The target is a metalloregulator of the ArsR/SmtB family, a group of metal-sensing transcription factors, and its binding site poses a mixed chemical problem. Exposed leucine, valine and proline side chains offer a greasy surface that rewards close packing, but arginines and lysines surround it, and a nearby loop is polar and carries an acid. A binder must therefore bury hydrophobic groups without stranding charge. The binder here was an antibody Fv, a paired heavy and light variable domain. Structures and binding outcomes alike were computed, and nothing reported here was measured.

Target sequence: MSTNAALDAAATAIANPTRRQLIEHLATGPTSVSTLAELLEVTLPAVLKQLGILERAGIVARHKTGRVVTVALVPGSLAPLQEWALQSHLFWTGHLDRFAAHVSPTRPETGPK

Starting binder: VH: QVQLVQSGAEVKKPGSSVKVSCKASGGNVKIDTNSWVRQAPGQGLEWMGWIVANFDVTNYAQKFQGRVIITADESSNTAYMELNSLKSEDTAVYYCAKELMDEYDDDYDGDDFGREIWGQGTMVTVSS VL: DIVLTQTPLSLPVSLGDQASISCRSSQSLLTSNGRTYLHWYLQKPGQSPKLLIYKVSNRASGVPDRFSGSGSGTDFTLKISRVEAEDLGVYFCSQTTLEGTITFGAGTKLELK

Predicted structure:
């Protein structure tokens, strides 16, 4: 999976409030599909739909033990988004610092970079 | 545009079984909810069950529990409904229906129901 | 176990009339999450059913705004502000439980006088 594809998958995963709620619940540990449906208080088909989207994106994985299907976050699957956001922040911070050092004797009236 | 194409009409004897196929031209049969509904001649709609194959979850109407088996085949993007121990009252048009799964859908509540498609129907006649 | 009772079973109209179809549930359809999974379908002669209204009042994609749904609890109504020839057929209400169990009403045939 390319770095851009992994970033796109992570961004897609969090672009929906129901999918964010699922991820937040799964952050506490592996959870059965039926428990997730109860926690979200929506229909079972609706939860299965959103988990299908997350699984196809590589964000969650399932494990079946007997008749019970549990779902867990895939470790590191959201890291591409975290790294992109951090690099963007460091880039802006670095540019602002270099800009500030360049104009230290006289500050321009204009706003940010 | 996604379409559901069902297998052709069948004539069956009481006590036998029928297996109706529903091939989708798009979507993913493993992820999408695949539902089956029947309609006896001149009668209303009767839900039989659905499957979400990716998670091995089925839900069958109590009336059909023990007689119906709904399955999905990912390689052919096809859902199936098998009805066993056929009786004359099982004579009906059998429909498949599908809610399309879109990986980039901006569905705010996650329970949007407005993108549902139906197959053309399959007439199953049970007579001696 | 949930029974949906539609009235009338047959509704003769002239083109341009306003039409109103009732669906009554044997028990409240208000779920613990505050939602109501009551839907309306139209089956035109010789065709498969088509979703018109979902969750009481939301029009499905491509459905004209002359169709409106309303109601709560056990009593629901589909209205057509001005009946057109393409609206003729059988209308079904449907409900989905949180567990995903589905039932249909018996249908209301909208037909020309």
């Amino acid at each position: 999976m390319s770095t851009n594809a992994a970033l796109d998958a992570a961004a897609t995963a969090i672009a929906n409030p129901t999918r964010r709620q699922l991820i937040e619940h799964l952050a506490t540990g592996p959870t059965s599909v039926s428990t997730l449906a109860e926690l979200l208080e929506v229909t079972l088909p609706a939860v299965l739909k959103q988990l299908g989207i997350l699984e196809r994106a590589g964000i969650v994985a399932r494990h079946k033990t007997g008749r019970v299907v549990t779902v867990a976050l895939v470790p590191g699957s959201l890291a591409p988004l975290q790294e992109w956001a951090l690099q963007s922040h460091l880039f802006w911070t670095g540019h602002l610092d270099r800009f500030a050092a360049h104009v230290s004797p006289t500050r321009p009236e204009t706003g940010p970079k | 545009q996604v379409q559901l194409v069902q297998s052709g009409a069948e004539v069956k004897k009481p006590g036998s079984s029928v297996k109706v196929s529903c091939k989708a031209s798009g979507g993913n049969v493993k992820i999408d909810t695949n539902s089956w509904v029947r309609q006896a001649p001149g009668q209303g709609l009767e839900w039989m069950g659905w499957i979400v194959a990716n998670f091995d979850v089925t839900n069958y109407a109590q009336k059909f529990q023990g007689r119906v088996i709904i399955t999905a085949d990912e390689s052919s993007n096809t859902a199936y409904m098998e009805l066993n121990s056929l009786k004359s009252e099982d004579t009906a048009v059998y429909y498949c229906a599908k809610e399309l799964m879109d990986e980039y859908d901006d569905d705010y509540d996650g329970d949007d129901f407005g993108r549902e498609i139906w197959g053309q129907g399959t007439m199953v006649t049970v007579s001696s | 176990d949930i029974v949906l009772t539609q009235t009338p079973l047959s509704l003769p109209v002239s083109l341009g009339d306003q039409a109103s179809i009732s669906c009554r549930s044997s028990q409240s359809l208000l779920t613990s999450n505050g939602r109501t999974y009551l839907h309306w379908y139209l089956q035109k002669p010789g065709q498969s059913p088509k979703l018109l209204i979902y969750k009481v009042s939301n029009r499905a994609s491509g459905v004209p705004d002359r169709f409106s749904g309303s109601g709560s609890g056990t009593d629901f109504t589909l209205k057509i502000s001005r009946v057109e020839a393409e609206d003729l057929g059988v209308y079904f209400c449907s409900q989905t439980t949180l567990e995903g169990t589905i039932t249909f009403g018996a249908g209301t045939k909208l037909e020309l006088k």

The prefixes H: and L: mark the binder's heavy and light chains, and residues without a prefix belong to the target. Numbering runs sequentially along each chain. At the outset, H:Trp50, H:Val52, H:Phe55 and H:Val57 in CDR-H2 covered the greasy patch around Leu44, Pro45 and Leu48, while H:Asp56 formed a salt bridge with Lys64. CDR-H3 supplied further acids near Lys49 and Arg56. On the light chain, L:Asn33, L:Tyr37 and L:Leu98 met the loop from Glu41 to Leu44.

The first round combined H:V52T/H:F55L in CDR-H2 with L:L98I/L:G100Y in CDR-L3. H:Val52 packed on Leu48, and H:Phe55 covered Val33, Leu48, Leu51, Gly52 and Arg62. L:Leu98 lay against Val42 and Thr43 and shared a backbone hydrogen bond with Leu44; L:Gly100 only grazed Pro45. Predicted affinity decreased greatly, and the starting design remained the reference. No reliable arrangement of the complex was predicted, so contacts cannot explain the loss or divide it among the edits.

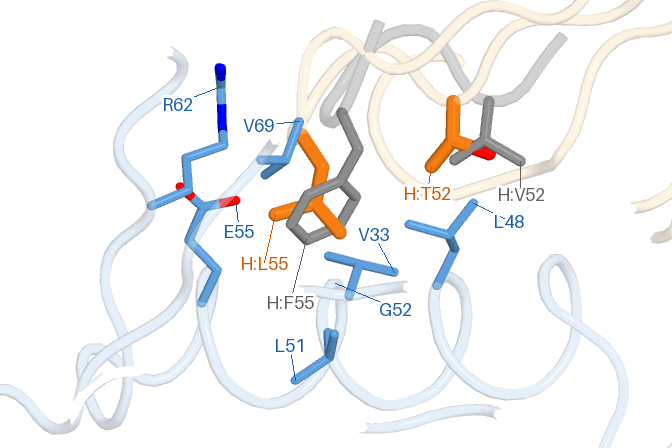
Close-up of H:F55L and H:V52T, with old side chains gray, new ones orange and target residues Val33, Leu48, Leu51, Gly52, Glu55, Arg62 and Val69 blue. These views use one predicted model apiece and draw its polar contacts as dashes; the discussion ignores those that don't recur across predictions.

Round 2 made a single edit in CDR-H1, H:T33V, where the threonine lightly touched Pro45. The predicted effect was positive, and the edit was carried into the reference. H:Val33 now packed on Pro45, and the side chain of L:Arg35 gained a hydrogen bond to the backbone of Glu41. Replacing a polar group with a hydrophobic one probably suited the proline surface.

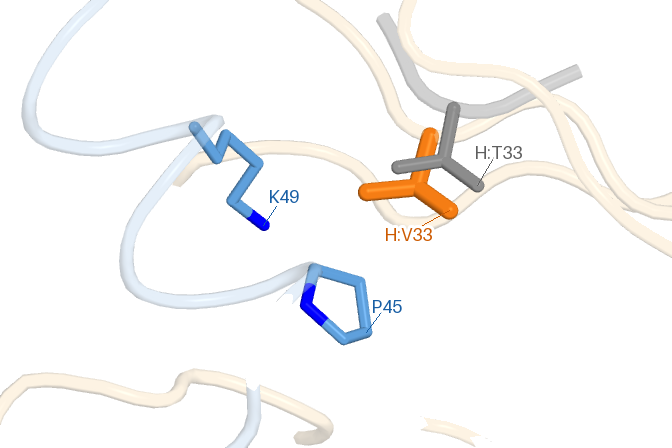
Close-up of H:T33V beside target residues Pro45 and Lys49.

Round 3 returned to CDR-H2 with H:F55W. In the reference, the phenylalanine packed on Leu48, Leu51, Gly52, Arg62 and Val69. Predicted affinity increased, and tryptophan became part of the reference. It packed on Val33, Leu48, Leu51, Arg62 and Val71, and its side chain hydrogen-bonded to the backbone of Leu48. H:Asp32 also gained a salt bridge with Lys49. The likely advantage of tryptophan is that it joins a large aromatic surface to a polar group that phenylalanine lacks.

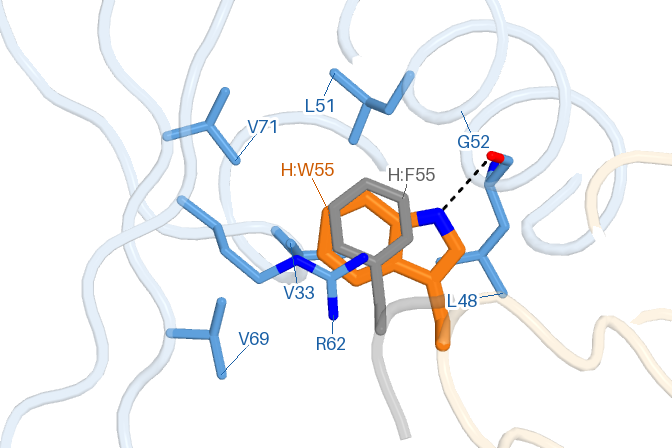
Close-up of H:F55W with target residues Val33, Leu48, Leu51, Gly52, Arg62, Val69 and Val71.

Round 4 brought together H:V52H/H:V57M in CDR-H2, H:Y104D in CDR-H3 and L:E99G in CDR-L3. Both valines packed on Leu48, H:Tyr104 had no lasting contact, and L:Glu99 brushed Leu44 and Pro45. The predicted effect was strongly negative, and the reference stood. H:His52 still met Leu48, and H:Met57 reached Val33, Leu44 and Leu48; H:Asp104 touched nothing steadily, and L:Gly99 only skimmed Leu44. The binder shifted, losing the packing of H:Ile31 on Gly52 and Arg56 and the H:Asp32 salt bridge, while gaining contacts from H:Asn54, H:Met101 and H:Asp109 to Arg62, Lys49 and Thr18. The edits cannot be separated.

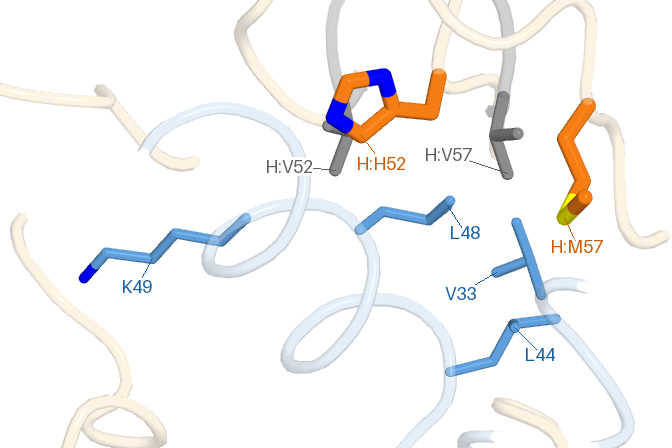
Close-up of H:V57M and H:V52H with target residues Val33, Leu44, Leu48 and Lys49.

Round 5 tested H:D106N in CDR-H3, at a position without steady target contact. Predicted affinity was essentially unchanged, and the aspartate was kept. The asparagine merely skimmed Ala15, so there was little interaction for the edit to alter.

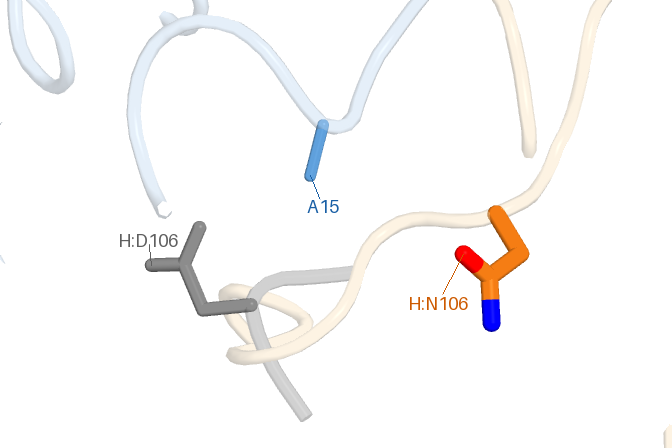
Close-up of H:D106N, with the old binder laid onto the new pose and target residue Ala15 drawn.

In round 6 the edit was H:N28K in CDR-H1, where the asparagine lightly touched Arg56. Predicted affinity decreased greatly, and the reference was retained. The lysine had no steady contact, and the binder shifted. H:Ile31 lost Gly52 and Arg56, and H:Asp32 lost its salt bridge with Lys49, despite new contacts from H:Val52, H:Trp55 and H:Asp107 to Pro45, Gly52 and Asn16. Added positive charge near Arg56 was probably unfavorable.

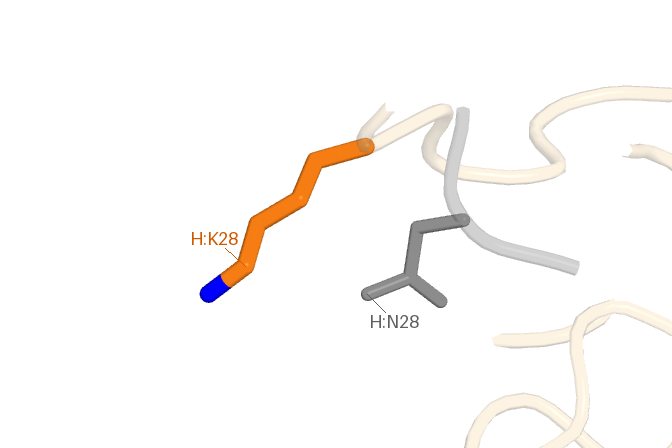
Close-up of H:N28K, with the old binder laid onto the new pose and no target residue close enough to be drawn.

Round 7 joined H:E99R/H:M101A in CDR-H3 to L:N33T in CDR-L1 and L:E99G in CDR-L3. H:Glu99 touched Lys49 lightly, and H:Met101 had no steady partner. L:Asn33 packed on Glu41 and hydrogen-bonded through its side chain to that residue's backbone; L:Glu99 grazed Leu44 and Pro45. The predicted effect was positive, and all four edits entered the reference. None of the new residues made more than slight contact, but the binder shifted: H:Trp50 packed on Leu44, H:Trp55 on Gly52, and the backbone of H:Asp56 hydrogen-bonded to Lys64. The H:Ile31 packing and H:Asp32 salt bridge disappeared here too, so their loss need not be costly. The gain belongs to the combination.

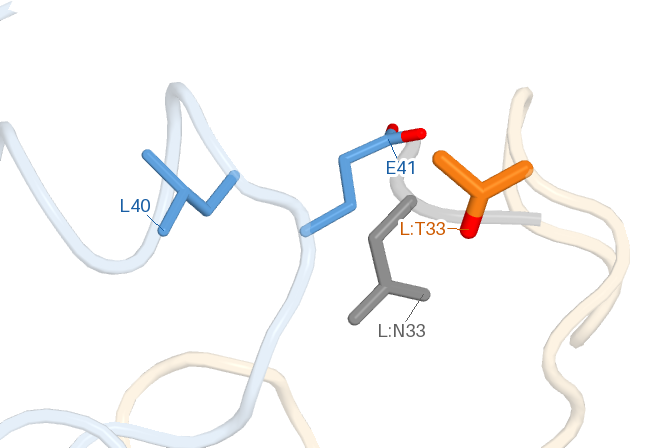
Close-up of L:N33T, with the old binder laid onto the new pose and target residues Leu40 and Glu41 drawn.

Round 8 placed a large side chain in CDR-H3 through H:G110Y, where glycine skimmed Ala46, Lys49 and Gln50. Predicted affinity decreased, leaving glycine in the reference. The tyrosine packed on Thr18, Val42 and Gln50, so added contact did not bring a predicted benefit. Its bulk may have been poorly accommodated.

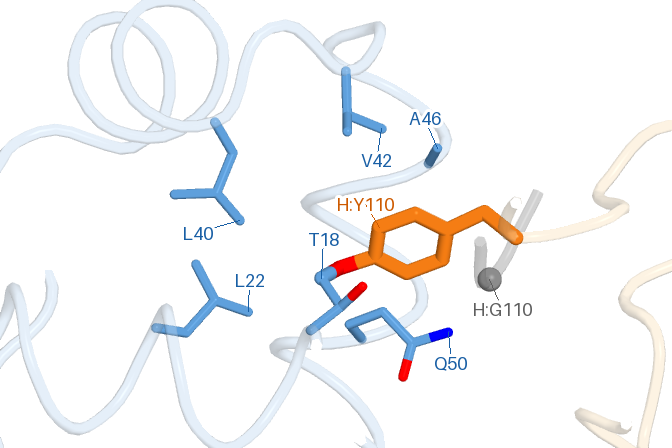
Close-up of H:G110Y with target residues Thr18, Leu22, Leu40, Val42, Ala46 and Gln50.

Round 9 combined H:V57P in CDR-H2, H:Y108H in CDR-H3 and L:Y37F in CDR-L1. The old residues packed on Leu48, Pro17 and Thr43, respectively. The predicted effect was strongly negative, and the edits were dropped. H:Pro57 and L:Phe37 kept their partners, but H:His108 lost Pro17. H:Ile31 and H:Val33 gained packing on the target, yet H:Trp55 lost Gly52 and H:Asp56 lost both its interactions with Lys64. Losing that pairing of opposite charges may have contributed, though no single edit can be blamed.

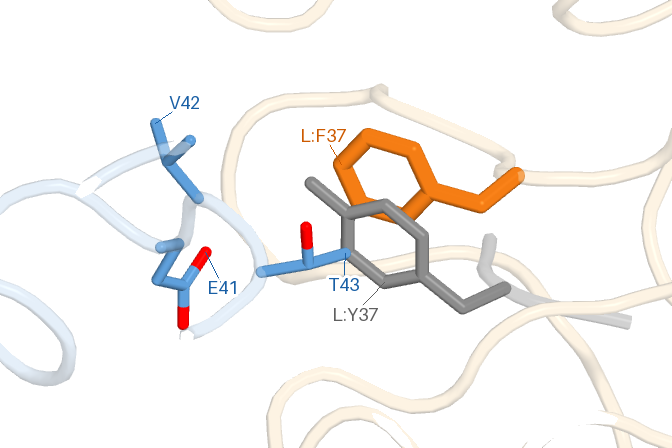
Close-up of L:Y37F with target residues Glu41, Val42 and Thr43.

Round 10 isolated H:W50V in CDR-H2, where tryptophan packed on Leu44 and Pro45. Predicted affinity decreased greatly, and H:Trp50 stayed. The valine had no steady target contact. H:Trp55 gained packing on Val33, but H:Asp56 lost its backbone hydrogen bond to Lys64. Valine was probably too small to replace the aromatic surface.

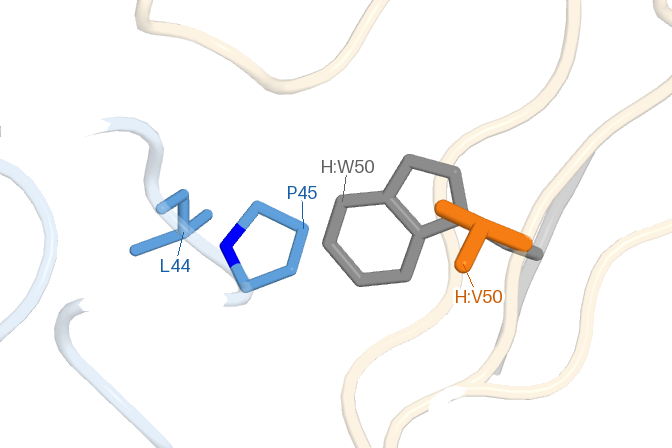
Close-up of H:W50V with target residues Leu44 and Pro45.

Round 11 grouped H:D56Y in CDR-H2, H:D102S/H:G110P in CDR-H3 and L:L98G in CDR-L3. H:Asp56 held Lys64 through a salt bridge and a backbone hydrogen bond, and the backbone of H:Asp102 bonded to Lys49. H:Gly110 made only slight contact, while L:Leu98 packed on Glu41 and Val42 and paired with Leu44 through backbone atoms. The predicted effect was strongly negative, and the reference was unchanged. H:Tyr56 kept only the backbone bond, H:Ser102 just grazed Lys49, and L:Gly98 lost its contacts, although H:Pro110 packed on Thr18 and Val42. Loss of charge pairing and hydrophobic surface together plausibly mattered.

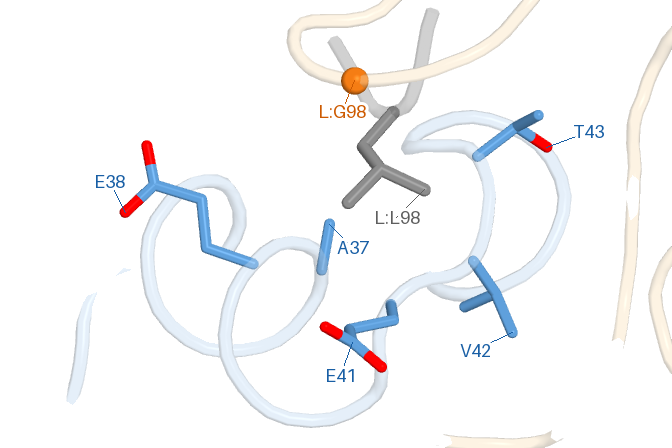
Close-up of L:L98G with target residues Ala37, Glu38, Glu41, Val42 and Thr43.

Round 12 comprised H:W50F in CDR-H2, H:D102S/H:G110R in CDR-H3 and L:R35K in CDR-L1. H:Trp50 covered Leu44 and Pro45, the backbone of H:Asp102 bonded to Lys49, H:Gly110 skimmed the target, and the side chain of L:Arg35 bonded to the backbone of Leu40. Predicted affinity decreased, and none of the edits was adopted. H:Phe50 retained only Pro45, H:Ser102 barely met Lys49, and H:Arg110 found no steady partner. L:Lys35 bonded to the backbones of Leu40 and Glu41, and L:Thr33 gained contact with Glu41. The smaller aromatic group may have contributed, but its effect was not isolated.

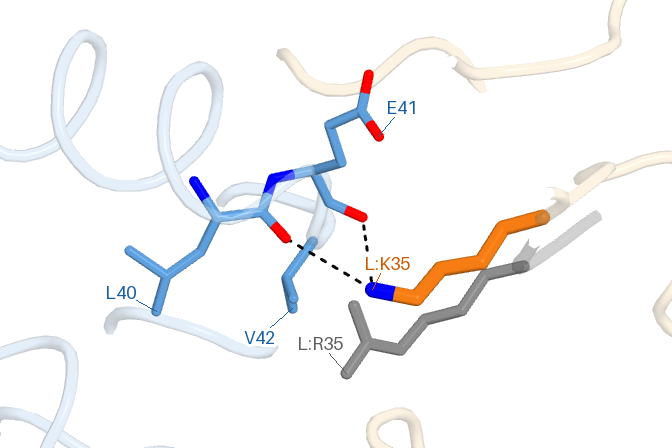
Close-up of L:R35K with target residues Leu40, Glu41 and Val42.

Round 13 altered three CDR-H3 acids through H:D102E/H:D107S/H:D112S. H:Asp102 made its backbone bond to Lys49, H:Asp107 brushed Asn16, and H:Asp112 packed on Lys49 and formed a salt bridge with it. The predicted effect was strongly negative, so all three aspartates remained. H:Glu102 lost steady contact; H:Ser107 gained a backbone hydrogen bond to Asn16, and H:Ser112 kept only a hydrogen bond to Lys49. L:Thr96 also packed on Thr43. Replacing a charged partner of Lys49 with a neutral one probably hurt, but the edits were not tested separately.

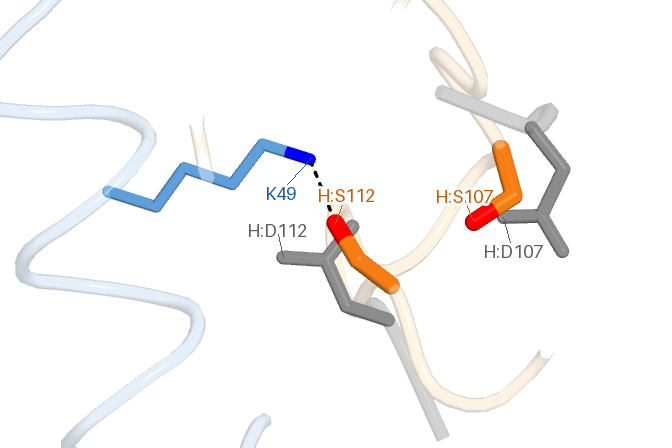
Close-up of H:D112S and H:D107S with target residue Lys49.

Round 14 united H:R99F in CDR-H3 with L:Y37G in CDR-L1 and L:T96D/L:T97S in CDR-L3. H:Arg99 lightly touched Pro45, L:Tyr37 packed on Thr43, and both light-chain threonines grazed Thr43. Predicted affinity decreased greatly, and the reference persisted. H:Phe99 and L:Asp96 made only slight contacts, with Lys49 and Thr43; L:Gly37 and L:Ser97 made none that lasted. The binder shifted, and L:Thr31 and L:Ser32 lost Glu41 while L:Thr33 gained it. Removing the tyrosine side chain is one plausible cause among several.

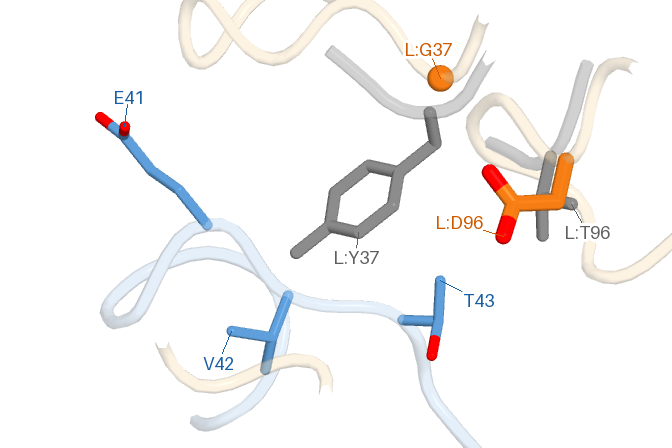
Close-up of L:Y37G and L:T96D with target residues Glu41, Val42 and Thr43.

Round 15 paired H:I31Y in CDR-H1 with H:D109Y/H:G110N in CDR-H3. The old residues made only light contacts: H:Ile31 with Arg56, H:Asp109 with Thr18, and H:Gly110 with Ala46, Lys49 and Gln50. The predicted effect was negative, and the reference was kept. H:Tyr31 packed on Arg56, while H:Tyr109 and H:Asn110 only grazed Thr18. H:Asn54 gained hydrogen bonds to Glu55 and Arg62, and L:Thr33 packed on Glu41, but H:Asp56 lost its backbone bond to Lys64. These mixed changes do not clearly explain the decline.

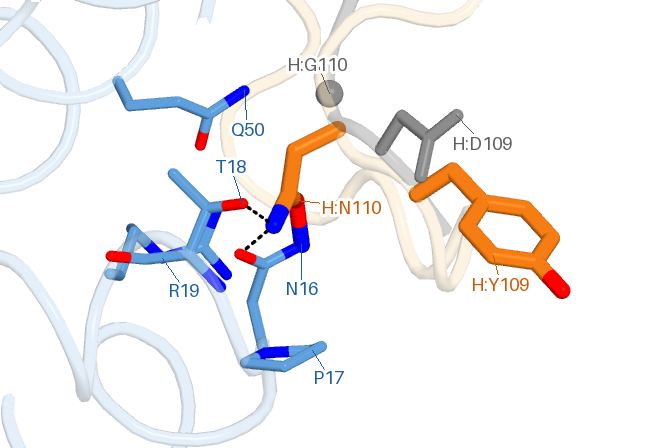
Close-up of H:G110N and H:D109Y with target residues Asn16, Pro17, Thr18, Arg19 and Gln50.

Round 16 combined H:D109Y/H:F113M in CDR-H3 with L:G100M in CDR-L3. H:Asp109 touched Thr18 and L:Gly100 touched Pro45, both lightly, whereas H:Phe113 packed on Thr43. Predicted affinity decreased greatly, and the edits were rejected. H:Tyr109 packed on Val42, but neither methionine made steady contact. Loss of the aromatic packing on Thr43 may have contributed.

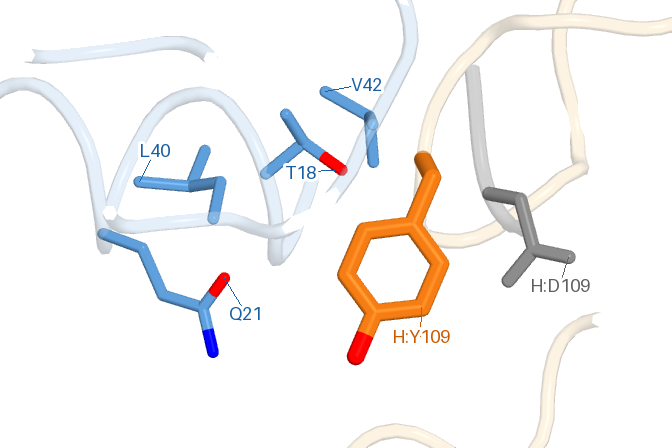
Close-up of H:D109Y with target residues Thr18, Gln21, Leu40 and Val42.

Round 17 joined H:N54D in CDR-H2 to H:E103L/H:Y108G in CDR-H3. The backbone of H:Asn54 bonded to Arg62, H:Glu103 packed on Ile53 and formed a salt bridge with Arg56, and H:Tyr108 packed on Pro17. The predicted effect was positive, and all three edits joined the reference. H:Asp54 kept the backbone bond and added salt bridges with Arg56 and Arg62; H:Leu103 packed on Lys49 and Ile53; and the backbone of H:Gly108 bonded to Asn16. H:Asp106 gained a salt bridge with Arg19 and a backbone bond to Asn16, and H:Asp109 packed on Val42, although H:Asp56 lost its backbone bond to Lys64. New charge pairing with the arginines probably helped, but the gain belongs to the set.

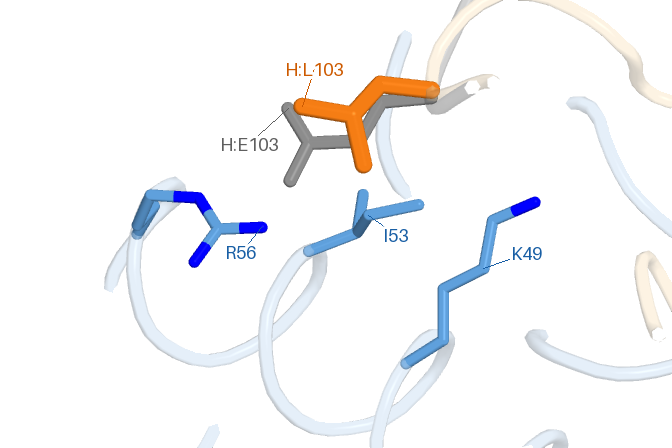
Close-up of H:E103L with target residues Lys49, Ile53 and Arg56.

This last reference was the best design overall, with a predicted affinity far above that of the start. It carried H:T33V/H:N54D/H:F55W/H:E99R/H:M101A/H:E103L/H:Y108G and L:N33T/L:E99G.

Final binder: VH: QVQLVQSGAEVKKPGSSVKVSCKASGGNVKIDVNSWVRQAPGQGLEWMGWIVADWDVTNYAQKFQGRVIITADESSNTAYMELNSLKSEDTAVYYCAKRLADLYDDDGDGDDFGREIWGQGTMVTVSS VL: DIVLTQTPLSLPVSLGDQASISCRSSQSLLTSTGRTYLHWYLQKPGQSPKLLIYKVSNRASGVPDRFSGSGSGTDFTLKISRVEAEDLGVYFCSQTTLGGTITFGAGTKLELK

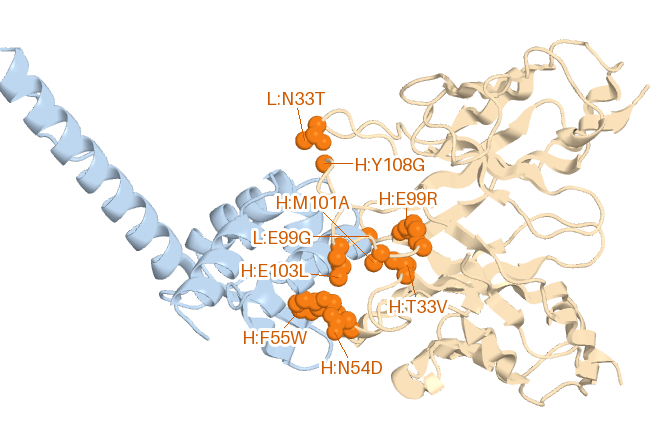
The whole final complex, with the target pale blue, the binder pale orange and the side chains that differ from the start shown as orange spheres.

The predictions favor a binder that meets this target's greasy patch with CDR-H2 and its basic rim with acids. The clearest guidance comes from single edits: tryptophan at H:55, over Leu48 and Leu51; tryptophan rather than valine at H:50, against Leu44 and Pro45; and a small hydrophobic residue at H:33, facing Pro45. Valine at H:52 and H:57 is a cautious choice, since its replacements failed only in combinations. Aspartates at H:54, H:56 and H:112 suit Arg56 and Arg62, Lys64, and Lys49, respectively, though none was tested alone. Not every acid is needed, because H:Glu99 and H:Glu103 were both replaced in sets that improved the prediction.

On the light chain, leucine at L:98 and tyrosine at L:37 are best kept against the loop from Glu41 to Leu44, again with the doubt that attends combined edits. The predictions advise against lysine at H:28, near Arg56, and tyrosine at H:110, where glycine is the safer choice. Above all, more contact did not always mean stronger predicted binding; the kind of contact and the fit of the whole interface mattered too.